# Side-chain substitutions in a minibinder against a Pontibacter SH3b domain-containing protein

The surface covered by the binder consisted mostly of loops, with a few strand residues among them, and mixed exposed hydrophobic side chains with polar groups. It belonged to an SH3b domain-containing protein from Pontibacter, which the 93-residue minibinder met with its second and third helices.

Target sequence: MTCSFFCLSSCSGGGNDVQDGEQVTIASETGQPTPLPADVIYSAKPLINGRLYSKPNFEASSLAYFDTAQSIHILDTSNTMFVRARILQDTSSYTGYVPKTILPEQKQ

Starting binder sequence: SFRRRLRLARRRQKREIKKIFKILRKMKKKGASKKELLKEFDRLARKFSRIQKKIQAGLNAIPGVTQKEKNEINDMLHEMRKELFKLNDELLQ

The predicted pose of the binder on its target:
């Protein structure tokens, strides 16, 4: 299917990258055989640079910092303002909280 | 140039935070519940994040921006978001 290249207009605002091949849905864990851990609901990258907090509030201490390239594993979304999340940096794994509003909306 | 643009970005965000506060304060005076205020805050805070995304992209695109300056951008974005959430806490007294 040669037309796949016309999608180069990736400058088209990635907004409709739902099919962003990088898929994708489930798979995502292809390519590199690193399946998501069982307790991870989904993975996302933040819209802006931010911090991972020890508690679900902004006065809590920061466990780590991240930029927009950081893959964030979402563990729990029951809190109204923060998600419980895990990130991997260097050889360390950090679990804490990230504001929901800096993450892409999850629409079904 | 960078420092001036950083200052302007802070002012822009402070104005947006004040607009959000006015909206939520009016809702509270009209008897909105905590649940209604939190829902509207979530909507407005997501719009604020889109503004921050544009600010971050614009500042990072400045030619010659150093890593130290990038750290200043990140600190400013964090401070503004923290400030926004402090106002929400005050409203939910």
């Amino acid at each position: 299917m040669t037309c796949s290249f016309f999608c180069l207009s990736s400058c088209s605002g990635g907004g409709n990258d739902v099919q962003d091949g990088e898929q994708v849905t489930i798979a995502s864990e292809t390519g590199q055989p690193t399946p998501l851990p069982a307790d991870v609901i989904y993975s996302a990258k933040p819209l802006i640079n931010g911090r991972l907090y020890s508690k679900p509030n902004f006065e809590a201490s920061s466990l780590a910092y991240f930029d927009t390239a950081q893959s964030i594993h979402i563990l729990d979304t029951s809190n109204t303002m923060f998600v419980r999340a895990r990130i991997l940096q260097d050889t360390s794994s950090y679990t804490g909280y990230v504001p929901k509003t800096i993450l892409p909306e999850q629409k079904q | 140039s960078f420092r001036r643009r950083l200052r302007l970005a802070r002012r822009r965000q402070k104005r947006e935070i004040k607009k959000i506060f006015k909206i939520l304060r009016k809702m509270k005076k009209k008897g909105a519940s905590k649940k209604e205020l939190l829902k509207e805050f979530d909507r407005l805070a997501r719009k604020f994040s889109r503004i921050q995304k544009k600010i971050q992209a614009g500042l990072n695109a400045i030619p010659g921006v150093t890593q130290k300056e990038k750290n200043e951008i990140n600190d400013m974005l964090h401070e503004m978001r923290k400030e926004l959430f402090k106002l929400n806490d005050e409203l939910l007294q």

All structures and outcomes described here were computed, and none was confirmed by experiment. Each trial made one substitution in the running best, initially the starting design, and was judged against it.

## 1. Leucine 38 to methionine

Binder Leu38, in helix 2, only grazed target Met81. Changing it to methionine made no appreciable difference to the prediction, and leucine stayed. The methionine rested against target Thr80, a contact that apparently added little.

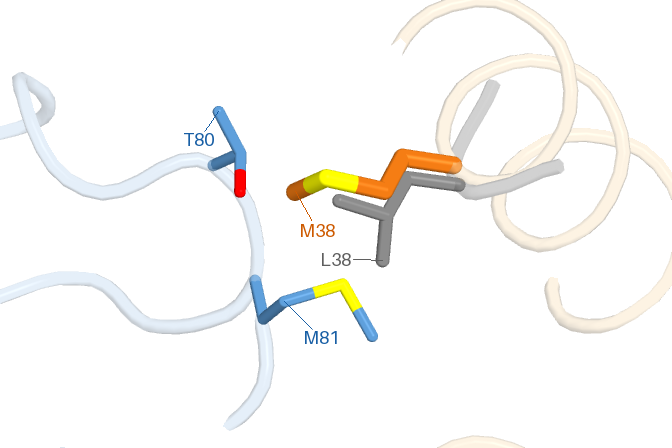
Leucine 38 to methionine, with the old side chain in gray, the new one in orange and target Thr80 and Met81 in blue. Here and below, any dashes link polar atoms that lie close in one sampled model; the text counts only contacts that most of the models share.

## 2. Glutamine 56 to serine

Gln56, in helix 2, lay against target Ile48 and hydrogen-bonded to the backbone and side chain of target Asn49. Serine was predicted to weaken binding and was not kept. The variant could not be placed with confidence, but serine was probably too short to make those bonds.

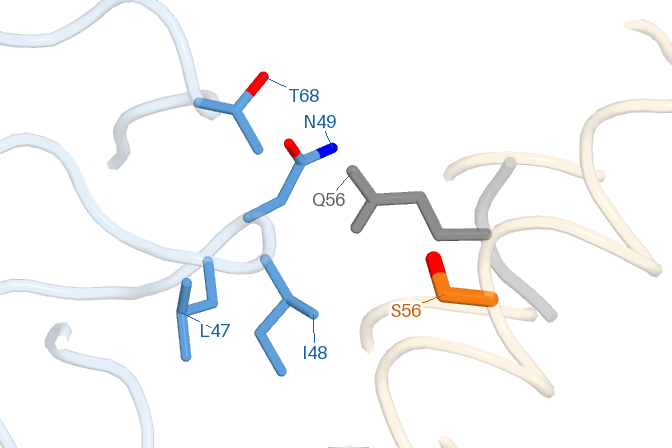
Glutamine 56 to serine, near target Ile48 and Asn49.

## 3. Alanine 45 to isoleucine

Isoleucine replaced Ala45, a helix 2 residue that sat against target Thr101. The substitution was computed to be unfavorable and was dropped. No reliable pose emerged, although a branched side chain plausibly crowded a space suited to a methyl group.

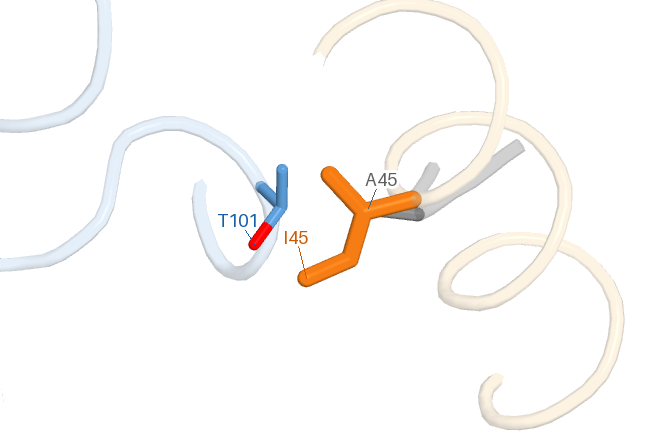
Alanine 45 to isoleucine, beside target Thr101.

## 4. Leucine 38 to aspartate

Binder Leu38, with its marginal contact to target Met81, was next changed to aspartate. This variant came out ahead in the prediction and became the running best. Asp38 made no consistent contact with the target, so the interface did not explain the gain.

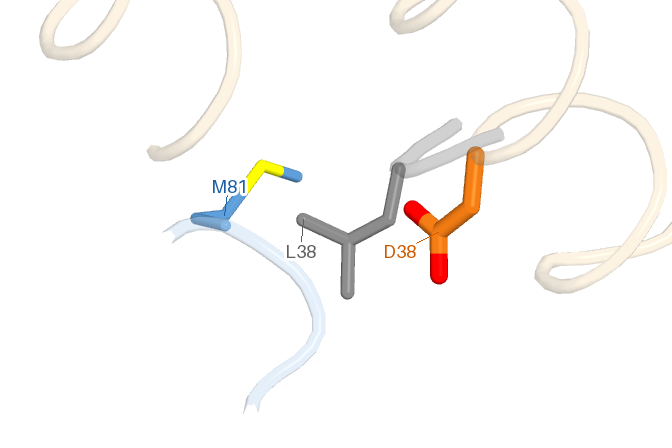
Leucine 38 to aspartate, shown with target Met81.

## 5. Aspartate 42 to leucine

Asp42, in helix 2, scarcely reached target Thr101. With leucine there, the design was predicted to bind more tightly, and the substitution was carried forward. Leu42 packed against target Met81, and this nonpolar pairing probably contributed. Binder Asp38, Arg81 and Phe85 also gained contacts with target Thr80, Ile48 and Thr101, respectively, while binder Lys53 drew back from target Leu47 and Arg81 lost its hydrogen bond to Thr101.

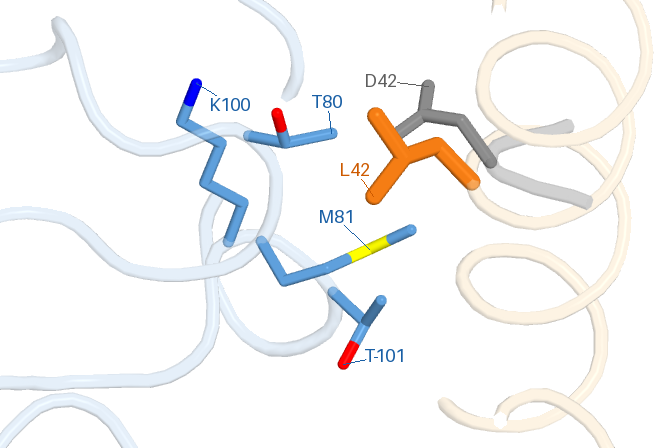
Aspartate 42 to leucine, near target Met81 and Thr101.

## 6. Serine 49 to asparagine

Ser49, in helix 2, hydrogen-bonded to the backbone of target Thr101. Asparagine in its place was expected to hurt binding greatly, so serine remained. The resulting pose was uncertain; the larger amide may have been unable to fit where the hydroxyl met the backbone.

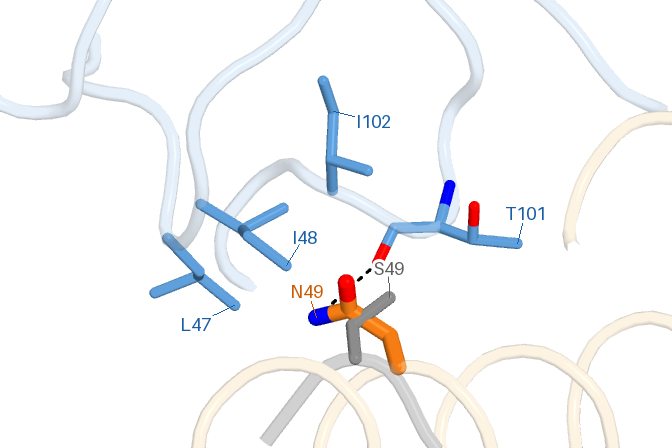
Serine 49 to asparagine, among target Leu47, Ile48, Thr101 and Ile102.

## 7. Leucine 42 to phenylalanine

Binder Leu42, which rested on target Met81, was enlarged to phenylalanine. The variant came out far behind in the prediction and was set aside. The ring lay against target Thr101 instead, and binder Asp38 lost target Thr80, suggesting that shape mattered here as well as hydrophobicity.

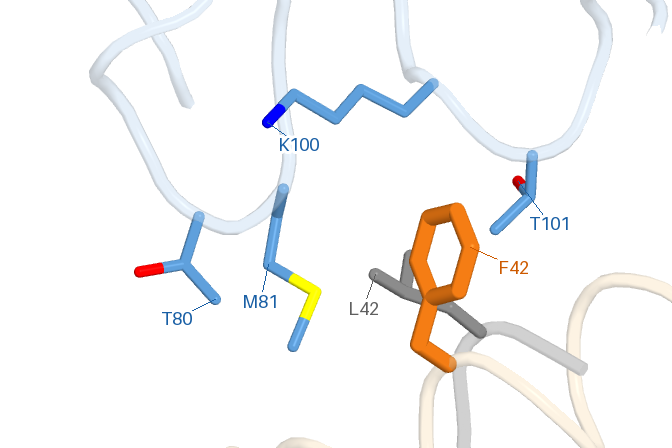
Leucine 42 to phenylalanine, with target Thr80, Met81 and Thr101.

## 8. Phenylalanine 85 to leucine

Phe85, in helix 3, touched target Phe58, Met81 and Thr101. Leucine was predicted to weaken binding and was not adopted. It reached only Phe58, probably being too small to span the patch. Elsewhere, binder Gln56 lost its hydrogen bonds to target Asn49 and binder Arg81 left Phe58, although binder Leu42 and Ser49 picked up target Lys100 and Leu47, respectively.

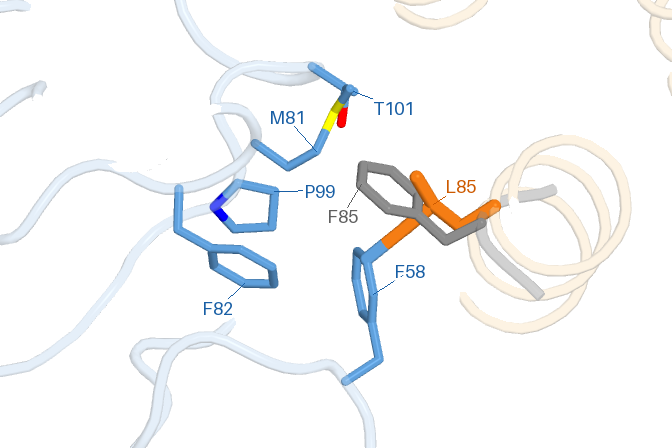
Phenylalanine 85 to leucine, near target Phe58, Met81 and Thr101.

## 9. Arginine 81 to asparagine

Arg81, in helix 3, contacted target Ile48, Phe58 and Ile102 and hydrogen-bonded to the backbone of target Asn49. Asparagine was computed to be strongly favorable and entered the running best. Asn81 touched only Phe58, but binder Leu77 now reached Ile48 and binder Phe85 reached target Phe82. Removing a long, charged side chain from hydrophobic surroundings may have let its neighbors settle closer.

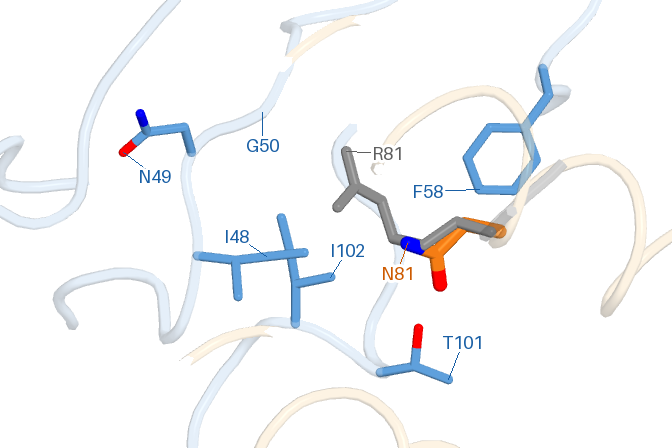
Arginine 81 to asparagine, among target Ile48, Asn49, Phe58 and Ile102.

## 10. Lysine 53 to alanine

Lys53, in helix 2, lightly brushed target Leu47 and Ile48. Shortening it to alanine left predicted binding about level, and lysine was retained. Alanine was equally peripheral, while binder Arg50 came to rest on Leu47. The position seemed to contribute little.

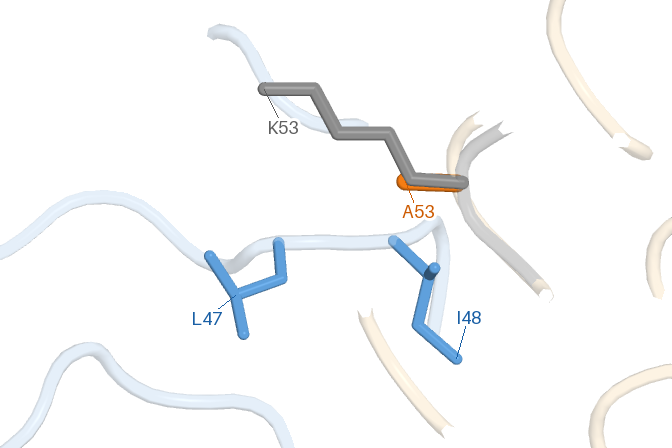
Lysine 53 to alanine, beside target Leu47 and Ile48.

## 11. Aspartate 75 to glutamine

Asp75, in helix 3, formed a salt bridge with target Arg51. Glutamine was computed to be roughly neutral, leaving the running best unchanged. Its amide hydrogen-bonded to the same arginine, so an uncharged polar partner apparently sufficed.

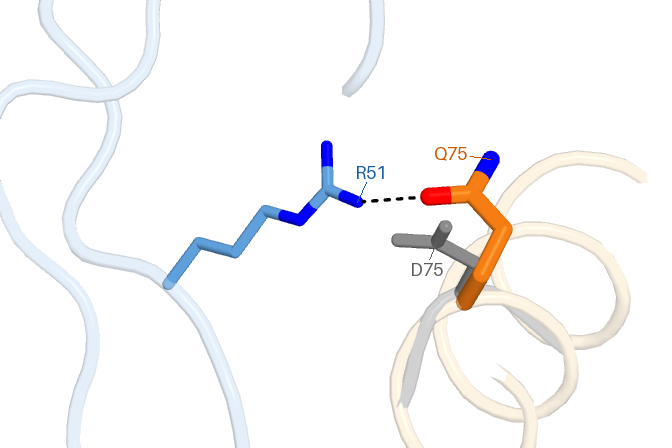
Aspartate 75 to glutamine, with target Arg51.

## 12. Lysine 82 to histidine

In helix 3, Lys82 lay against target Phe58 and formed a salt bridge with target Glu59. Histidine was expected neither to help nor to hurt, and was not carried forward. It touched both residues and hydrogen-bonded to Glu59, which probably compensated for the lost ion pair.

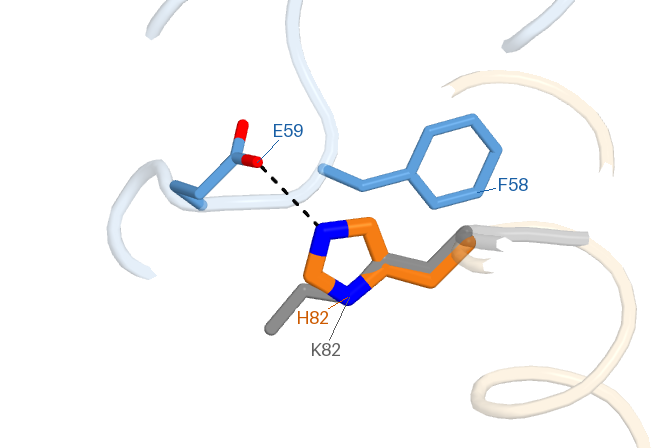
Lysine 82 to histidine, near target Phe58 and Glu59.

## 13. Asparagine 74 to threonine

Asn74, in helix 3, both packed against and hydrogen-bonded to target Asn49. The threonine variant was predicted to bind more weakly and was discarded. Threonine made the same kinds of contact, which left the loss unexplained.

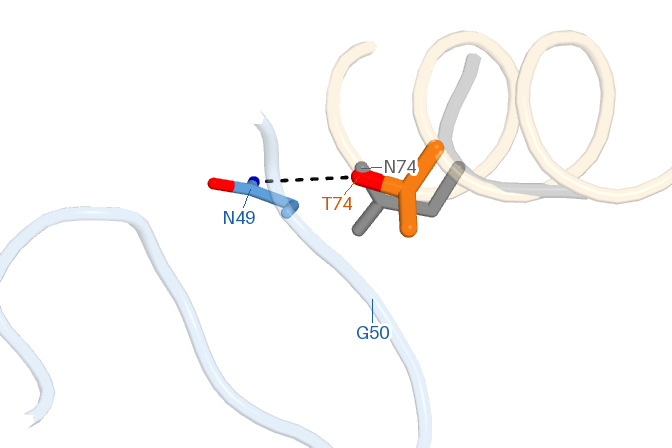
Asparagine 74 to threonine, beside target Asn49 and Gly50.

## 14. Phenylalanine 85 to leucine, with binder Asn81 present

Binder Phe85 now touched target Phe82 as well as Phe58, Met81 and Thr101. In this setting leucine came out far behind in the prediction, and phenylalanine stayed. Leucine held Phe58 and Phe82 but missed Met81 and Thr101. New contacts from binder Phe41 to target Thr101 and from binder Ser49 to target Leu47 apparently could not replace the ring's coverage.

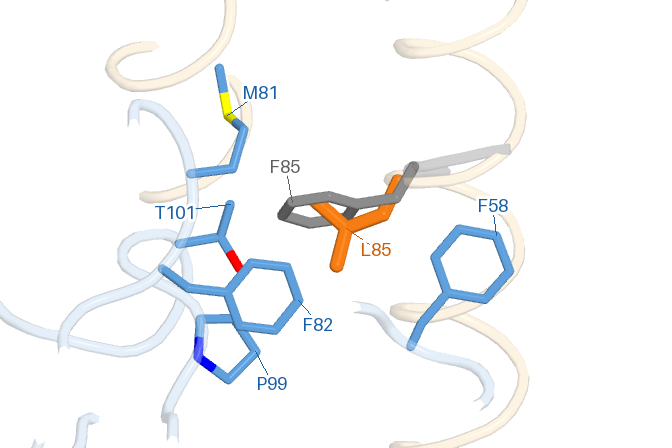
Phenylalanine 85 to leucine, among target Phe58, Met81, Phe82 and Thr101.

## 15. Phenylalanine 85 to tyrosine

Tyrosine added a hydroxyl to binder Phe85, whose ring spanned that same patch. Predicted binding was essentially unchanged, and the running best stood. Tyr85 preserved the packing and added hydrogen bonds to target Thr101 and the backbone of target Met81. These may only have repaid the cost of taking the hydroxyl out of water.

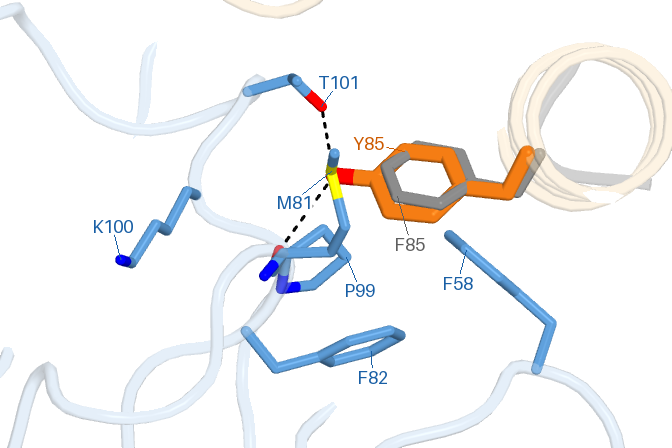
Phenylalanine 85 to tyrosine, with target Phe58, Met81, Phe82 and Thr101.

## 16. Phenylalanine 85 to glutamate

Binder Phe85, still seated on target Phe58, Met81, Phe82 and Thr101, was changed to glutamate. The substitution was computed to be highly unfavorable and was rejected. Glutamate retained only Phe58, while binder Ser49 and Arg50 gained contact with target Leu47. A carboxylate was probably a poor match for this largely nonpolar patch.

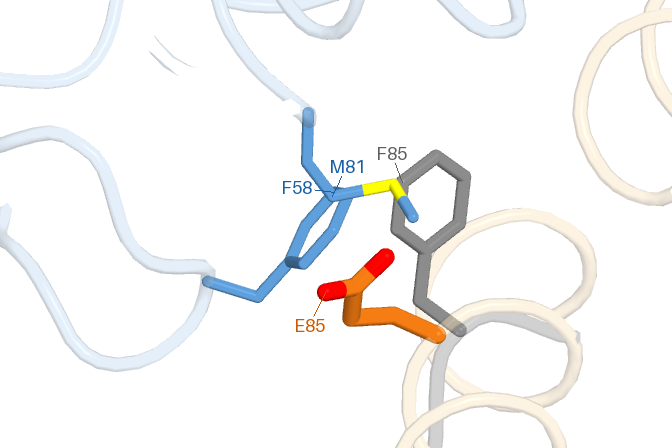
Phenylalanine 85 to glutamate, near target Phe58 and Met81, with the old binder overlaid on the new pose.

## 17. Phenylalanine 41 to valine

Phe41, in helix 2, leaned on target Met81. Valine was predicted to weaken binding sharply and was not kept. It still touched Met81, but the binder shifted: its Asp38 and Leu42 left Met81, and its Ala45 left target Thr101. Binder Arg50 gained a salt bridge to target Glu105, and binder Gln52 and Asn81 gained hydrogen bonds to Thr101. The large ring may have been needed to seat helix 2.

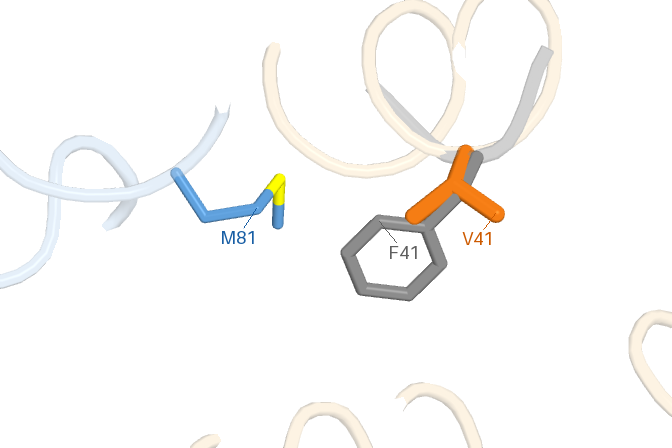
Phenylalanine 41 to valine, beside target Met81, with the old binder overlaid on the new pose.

## 18. Glutamine 56 to aspartate

Binder Gln56 packed against target Ile48 and Asn49 and hydrogen-bonded to the latter's backbone and side chain. Aspartate was expected to hurt binding, so glutamine remained. Asp56 made only glancing contact with Asn49. As with serine, insufficient reach was a likely cause.

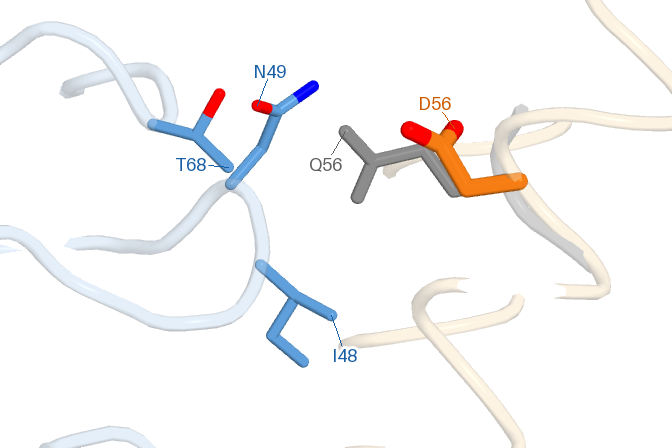
Glutamine 56 to aspartate, near target Ile48, Asn49 and Thr68.

## The final design and the target's preferences

The best design overall was that of trial 9, which combined leucine 38 to aspartate, aspartate 42 to leucine and arginine 81 to asparagine. It was predicted to bind far more tightly than the starting design, and its interface was modelled with confidence.

Final binder sequence: SFRRRLRLARRRQKREIKKIFKILRKMKKKGASKKELDKEFLRLARKFSRIQKKIQAGLNAIPGVTQKEKNEINDMLHEMNKELFKLNDELLQ

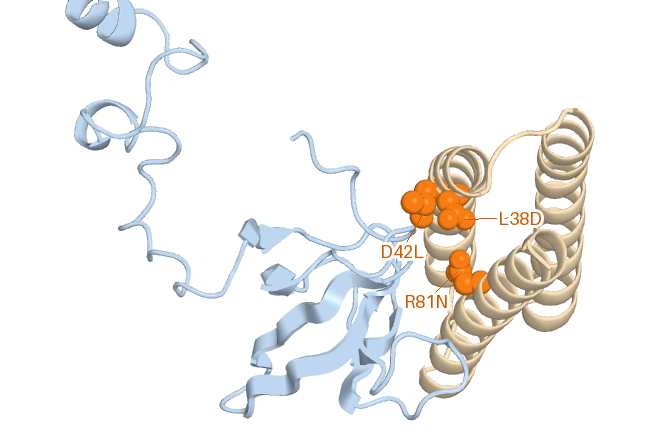
The final complex, with the target in pale blue, the binder in pale orange and side chains that differ from the start as orange spheres.

The predictions favored a binder that covered target Phe58, Met81, Phe82 and Thr101 with well-fitted, largely nonpolar side chains. On the binder, this meant phenylalanine or tyrosine at 85, phenylalanine at 41 and leucine at 42, with the small Ala45 and Ser49 facing target Thr101. Asparagine was much preferred to arginine at binder position 81, and aspartate to leucine at 38, the latter for unclear reasons.

On the polar side, the predictions favored binder Gln56 and Asn74 against target Asn49. Binder His78 engaged target Arg51, Tyr53 and Phe58 but was never varied, while binder positions 53, 75 and 82 each tolerated the one alternative tried. The binder changes to avoid, according to the predictions, were added bulk at 42, 45 or 49, shorter side chains at 56, threonine at 74, and loss of the aromatic ring at 41 or 85.